# Reshaping a minibinder against a STAS-like domain

The surface this binder covers belongs to a STAS-like domain-containing protein from Alphaproteobacteria. It is made of loops and neighbouring stretches of helix, where prolines, glycines and serines lie among charged side chains. The binder is a 65-residue minibinder that meets it with two helices.

Target sequence: MNTVVFSIAKDFSPHPGPRYAKQGANSGESLRQHLMKILRDHPTKLLIDLDGTKGIGSSFLDEAFGGLVRSEHMSKNDLLNCFEFRSTLDPSYIVEIIDSINRAEPAATH

Starting binder sequence: MKKLTEEQIREFDEVEFKEAKKTFKKYKKLFKKNGFEVSKSDQNGFVMAVHSALTGAVRKIVESQ

Folding the sequences together gives this model.
Amino acid sequence: MNTVVFSIAKDFSPHPGPRYAKQGANSGESLRQHLMKILRDHPTKLLIDLDGTKGIGSSFLDEAFGGLVRSEHMSKNDLLNCFEFRSTLDPSYIVEIIDSINRAEPAATH
Amino acid sequence: MKKLTEEQIREFDEVEFKEAKKTFKKYKKLFKKNGFEVSKSDQNGFVMAVHSALTGAVRKIVESQ
């Protein structure tokens, strides 16, 4: 399986925003939706690079990655097969992402 | 250990984000009064930092149940 680097700073925004799109630009919700489109159009493994932003909030990370479990209903195993994470300048982002994934439970569907 | 549902996450997040923005508005005045300049990037960073702290505090209370 090919691994493609997705840089949040370069490929999404150097200014990650709030949790939800209705709250502002470059939201965690928007990133989640963008990543799902990539995976649906071109099944690949994504290396998510978190370096280079001006700062990333916990709610952004929780919605972008915890929301893969809650809202997109990915199993945690599938999520870890599709994504790898790199954050060399601030490794705590990786800890926050993993914690968010571990806490997440699938949300009720309609 | 309890966890917030998706609906509760949304409900708490709306309050947390609103309060983080209010907090910055107060500090913006203090920065200006004390001769500090605050860029748009600084504002965004401040709001995100406060929002993250509120989210963490809420999670700590919820998980202790």

Every structure here is predicted, and every verdict on binding is computed from the modelled interface rather than measured. Each candidate is compared with the parent sequence, the best design up to that point.

## The target's loops and the helices facing them

The first candidate is Lys3Trp/Met48Tyr. Binder Lys3, in the loop before helix 1, rests against target Arg103 and forms a salt bridge with target Glu105. Met48, in helix 2, lies on the target's Gly17, Ile56 and Gly57.

The candidate underperforms in silico and is set aside. Trp3 still touches Arg103 but cannot make the salt bridge, while Tyr48 contacts target Gly17 and Pro18. Elsewhere, a salt bridge from binder Glu14 to target Lys22 disappears and one from binder Glu63 to Arg103 appears. Either the lost charge or the altered packing could be responsible.

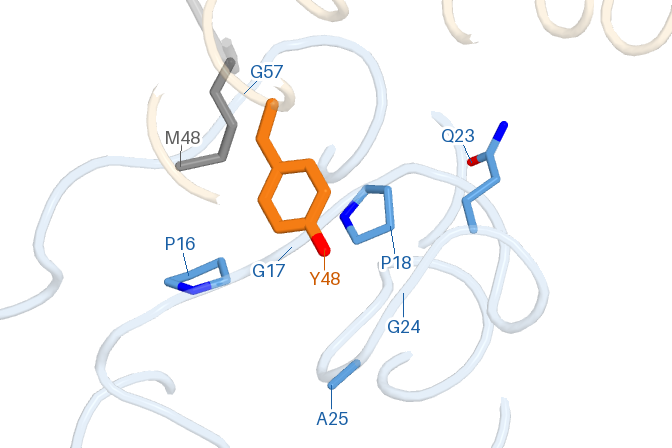
Met48Tyr near target Gly17, Pro18 and Gly57, with the old side chain in gray, the new one in orange and target residues in blue. In every panel, a dashed line is a polar contact in that particular model; some don't hold up in repeat predictions, and the text doesn't count them.

Asp13Gly changes a helix 1 residue that sits against target Arg19 and Tyr20, pairs with the charge of Arg19 and hydrogen-bonds to target Gln23. Predicted binding is much weaker, and the binder can no longer be placed reliably. Glycine removes the side chain and tends to loosen helices, both of which may contribute. Asp13 stays.

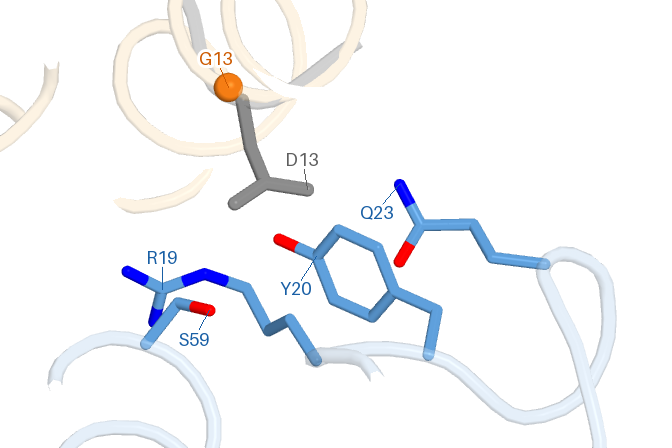
Asp13Gly, laid onto the parent's pose, with target Arg19, Tyr20 and Gln23.

Glu6Gln/Ser52Thr alters both binder helices. Glu6, early in helix 1, hydrogen-bonds to target Ser71 and touches target Ala107. Ser52, in helix 2, hydrogen-bonds to the backbone of target Ser58.

Predicted binding is improved, and this candidate becomes the parent sequence. Both new residues preserve those contacts, Thr52 also presses against Ser58, and binder Met48 picks up target Gly55. Threonine's extra methyl group may add packing without sacrificing the hydroxyl, while glutamine keeps glutamate's reach without its charge. The benefit cannot be assigned to either alone.

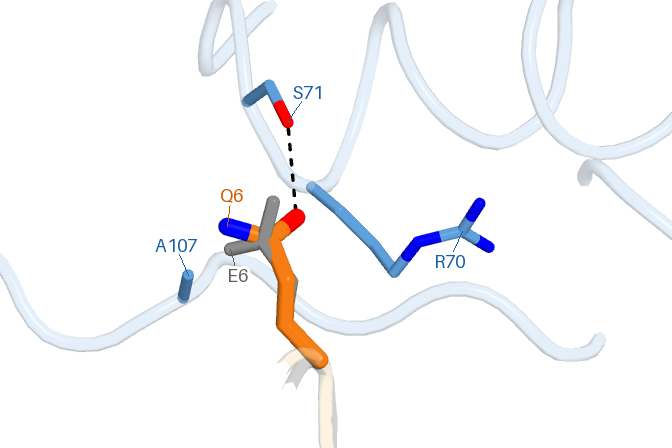
Glu6Gln beside target Arg70, Ser71 and Ala107.

## Around the target's arginines

Arg59Phe replaces a helix 2 residue with mixed surroundings. In the parent sequence, binder Arg59 forms a salt bridge with target Glu96 but also lies against target Arg103, bringing like charges together. Predicted affinity decreases sharply, with no dependable model of the complex. The salt bridge is probably worth more than relief from the repulsion, so Arg59 remains.

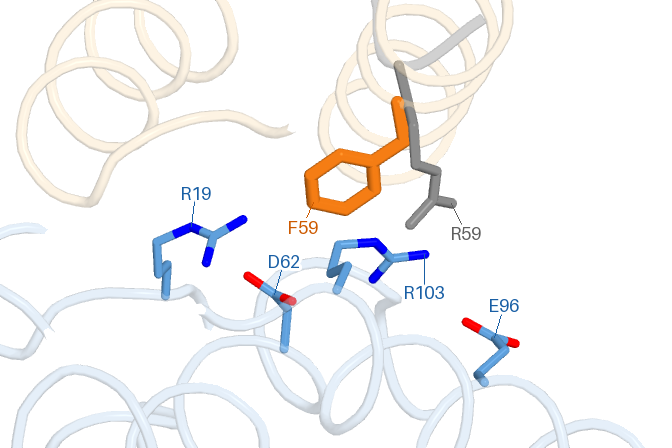
Arg59Phe among target Arg19, Asp62, Glu96 and Arg103.

Asp13Met puts a flexible, nonpolar side chain where the binder's aspartate meets target Arg19, Tyr20 and Gln23. The result is a far poorer predicted binder whose position on the target is uncertain. Methionine suits a helix and offers packing surface, but that apparently cannot replace a well-placed carboxylate.

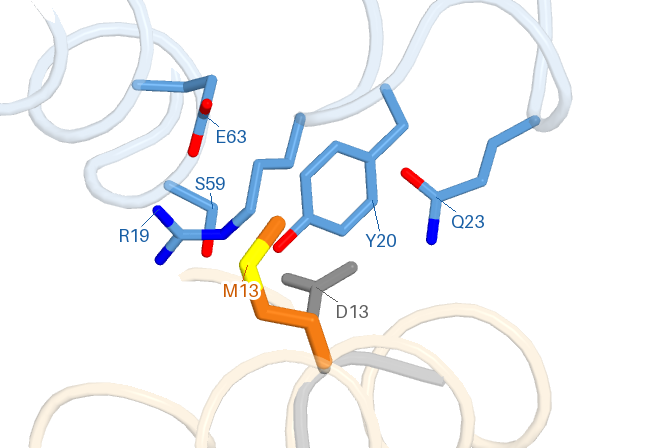
Asp13Met, overlaid on the parent's pose, near target Arg19, Tyr20 and Gln23.

Arg10Met/Phe17Gln changes the helix 1 residues one turn either side of Asp13. Arg10 leans on target Tyr20, and Phe17 covers target Pro18 and Gln23. This pair underperforms badly in silico and yields no trustworthy binding arrangement. Aromatic rings often pack well against proline, so losing Phe17 is a plausible cause, although losing Arg10 may matter as much. Neither substitution is kept.

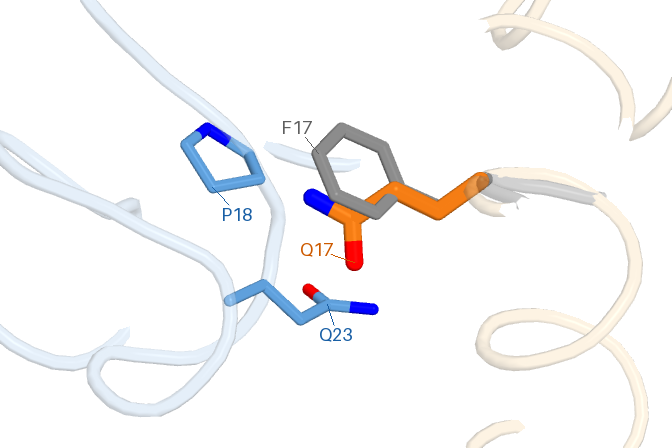
Phe17Gln, laid onto the parent's pose, with target Pro18 and Gln23.

Gln6Leu exchanges the binder side chain that hydrogen-bonds to target Ser71 and touches target Ala107 for a branched hydrocarbon. Predicted binding is greatly reduced. The binder shifts on the target, and Leu6 only grazes the target's Arg70 and Ser71. Glutamate and glutamine both make the hydrogen bond that leucine cannot, suggesting that it helps position this end of helix 1.

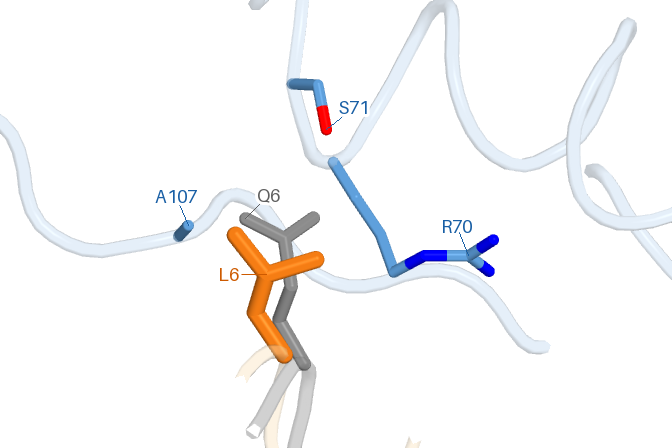
Gln6Leu beside target Arg70, Ser71 and Ala107.

Arg59Ile places a compact, nonpolar residue where the binder's arginine reaches target Glu96 and Arg103. Predicted binding is far weaker, and the model settles on no convincing placement. Isoleucine is smaller than phenylalanine yet also fares badly, which points to the loss of arginine's charge and reach more than to the bulk of a ring.

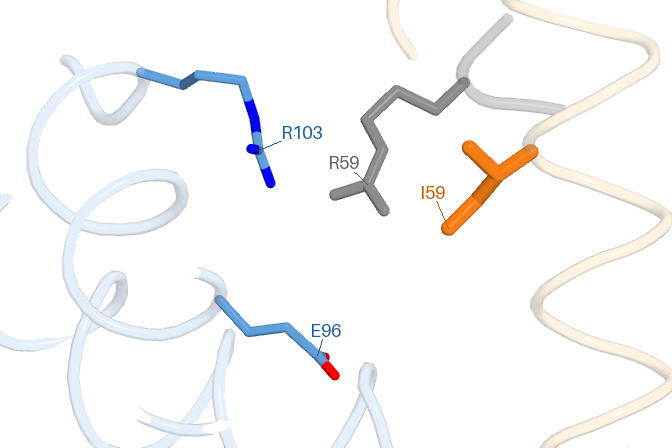
Arg59Ile facing target Glu96 and Arg103.

Ile9Pro/Arg59Met combines another replacement for that salt-bridging arginine with a change in helix 1, where Ile9 nestles against target Arg19 and Arg70. Predicted affinity decreases steeply, and the complex is too uncertain for its contacts to be read. Methionine is long but uncharged, and proline lacks the backbone hydrogen-bond donor that a helix uses. Either could explain the result, and the parent sequence still carries only Glu6Gln/Ser52Thr.

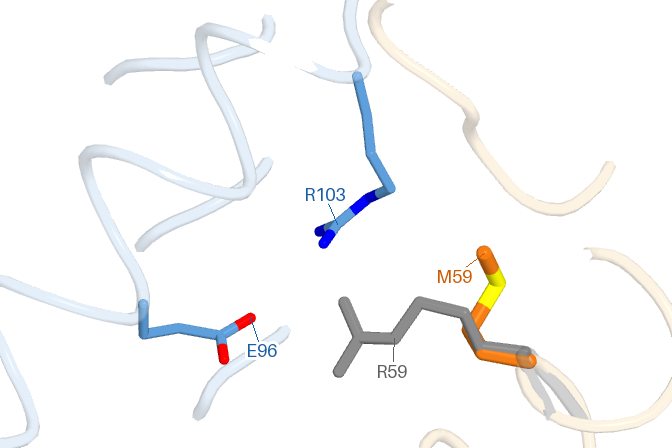
Arg59Met, superimposed on the parent's pose, with target Glu96 and Arg103.

## Target Ser59 and the nearby loops

His51Asn alters the helix 2 residue that hydrogen-bonds to target Ser59. The candidate outperforms the parent sequence in silico and takes its place. Asn51 keeps the bond to Ser59, and binder Asn44 gains one to the backbone of target Pro16. Binder Met48 moves from the target's Gly55 and Ile56 to its Gly17 and Pro18. A smaller polar side chain may let helix 2 settle more closely against that loop.

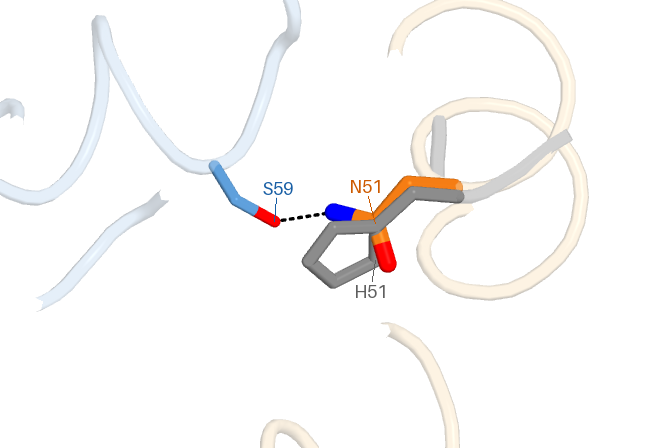
His51Asn beside target Ser59.

Asp13Glu keeps the negative charge facing target Arg19, Tyr20 and Gln23, and lengthens the binder's side chain by one methylene group. Predicted binding is sharply reduced, with no reliable docking geometry. Charge alone appears insufficient: the site probably needs the carboxylate at the distance from the helix that aspartate provides.

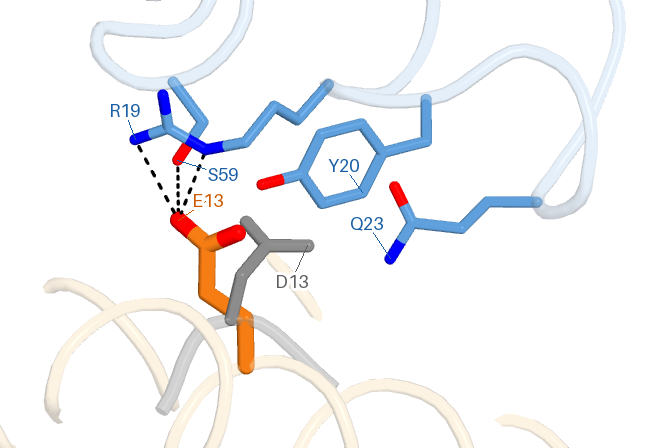
Asp13Glu among target Arg19, Tyr20, Gln23 and Ser59.

Gly45Ala adds a methyl group in helix 2, at a position that only brushes target Lys54. This is a better predicted binder, and the substitution joins the parent sequence. Ala45 remains in marginal contact with Lys54, while distant binder Gln6 gains a hydrogen bond to target Arg70. The local contacts do not explain the gain, though alanine may steady the helix better than glycine.

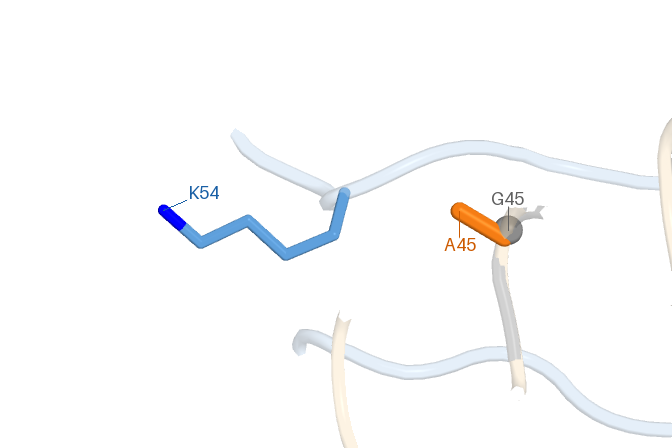
Gly45Ala near target Lys54.

## The binder's C-terminal end and the face of helix 1

Glu63Leu changes a residue near the end of helix 2 that scarcely reaches target Arg103. Predicted affinity decreases, so the binder keeps Glu63. Leu63 does pack against Arg103, and binder Gln6 against target Arg70, but binder Lys3 loses a hydrogen bond to the Arg103 backbone. The added packing may not repay that loss or the removal of a negative charge near the arginine.

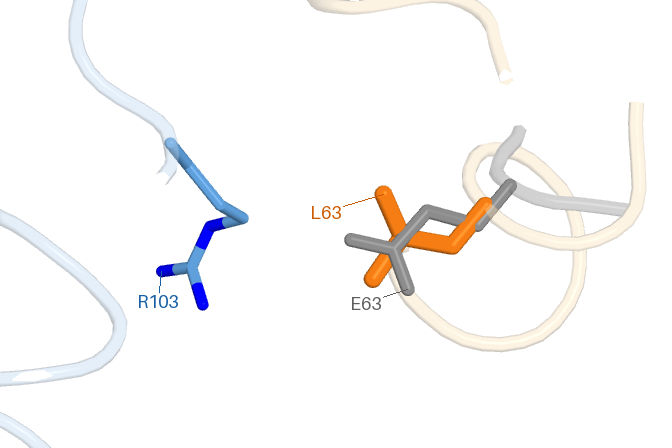
Glu63Leu beside target Arg103.

Asp13Ser/Glu63Gln makes two acidic binder residues neutral but still polar: one engaged with target Arg19, Tyr20 and Gln23, the other at the fringe of target Arg103. The candidate underperforms in silico by a wide margin.

Ser13 hydrogen-bonds to Gln23 but loses the salt bridge and the packing on Arg19 and Tyr20. Gln63 hardly meets Arg103, and binder Gln6 loses its bond to target Arg70. The single substitutions at position 13 make Asp13Ser the likelier cause, although Glu63Gln may contribute.

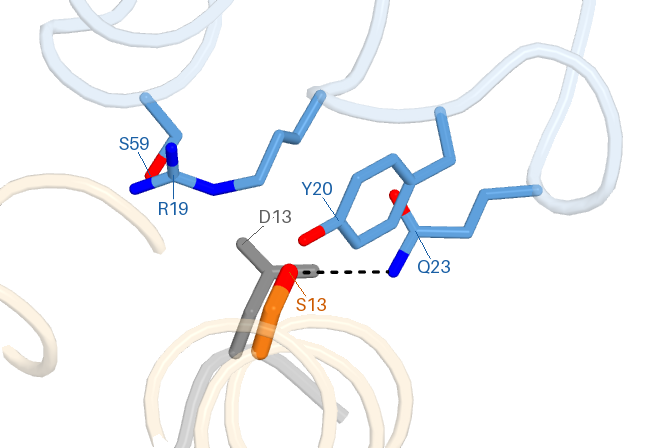
Asp13Ser among target Arg19, Tyr20, Gln23 and Ser59.

Gln6Asp/Phe17Asn shortens two helix 1 side chains. In the parent sequence, Gln6 hydrogen-bonds to target Arg70 and Ser71 and touches target Ala107, while Phe17 lies over target Pro18 and Gln23. Predicted binding is much weaker, and no credible complex emerges. Aspartate may be too short for glutamine's bonds, and asparagine lacks the ring's broad surface. As with the earlier Phe17 candidate, the two effects cannot be separated.

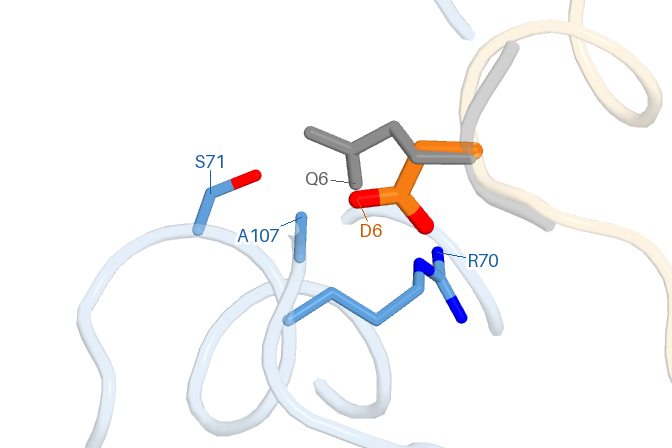
Gln6Asp, laid onto the parent's pose, near target Arg70, Ser71 and Ala107.

## The middle of helix 2

Asn51Phe puts an aromatic ring in place of the binder amide that hydrogen-bonds to target Ser59. The candidate is a much poorer predicted binder, and its orientation on the target is unresolved. Histidine and asparagine both offer the serine a polar partner, and phenylalanine's inability to do so is a likely cause.

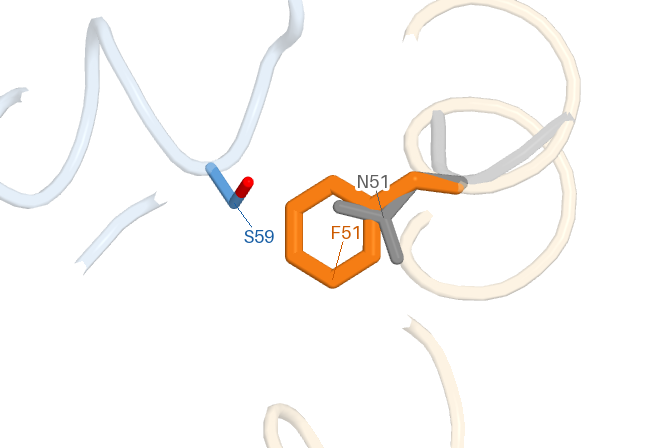
Asn51Phe, overlaid on the parent's pose, beside target Ser59.

Asn51Leu replaces the same partner of target Ser59 with a nonpolar side chain closer to asparagine in size and shape. Predicted affinity decreases greatly, again without a dependable placement, and Asn51 stays. Taken with phenylalanine, this suggests that the missing hydrogen bond matters more than bulk.

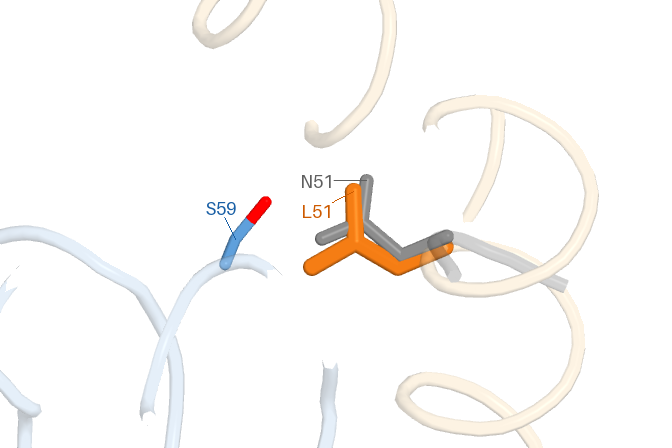
Asn51Leu beside target Ser59.

## The whole interface

The best design overall carries Glu6Gln/Gly45Ala/His51Asn/Ser52Thr, and its predicted binding is far stronger than that of the starting binder. Its interface is modelled with confidence.

Final binder sequence: MKKLTQEQIREFDEVEFKEAKKTFKKYKKLFKKNGFEVSKSDQNAFVMAVNTALTGAVRKIVESQ

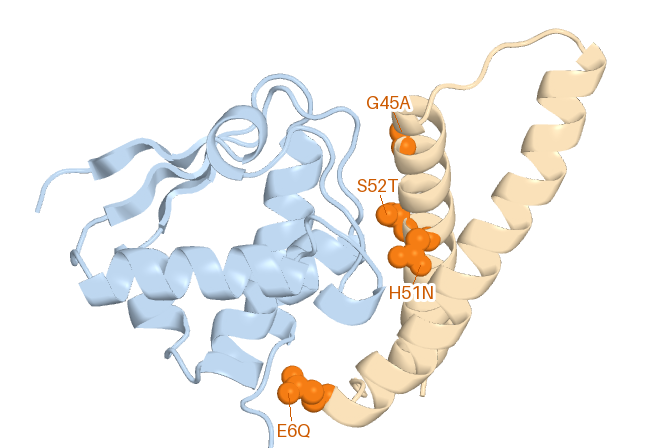
The final complex, with the target in pale blue, the binder in pale orange and the side chains that differ from the start as orange spheres.

On binder helix 1, the predictions favor aspartate at position 13, whose short acidic side chain meets target Arg19, Tyr20 and Gln23. Even glutamate is a poor replacement. Position 6 is best served by a long polar side chain, such as glutamine, that reaches target Arg70 and Ser71. Binder Ile9, Arg10 and Phe17 supply the surrounding packing, and Lys3 in the preceding loop pairs with target Glu105, although these residues are only changed alongside others.

On helix 2, the predictions favor arginine at 59 opposite target Glu96, a small hydrogen-bonding residue at 51 for target Ser59, and alanine over glycine at 45. Threonine at 52, introduced together with Gln6, both bonds to and packs against target Ser58. Binder Asn44 and Met48 cover the target loop from Pro16 to Pro18.

The main thing to avoid is trading a polar contact for a hydrophobic side chain, which greatly weakens predicted binding at binder positions 6, 13, 51 and 59. On this surface, the models favor small adjustments that leave those hydrogen bonds and salt bridges in place.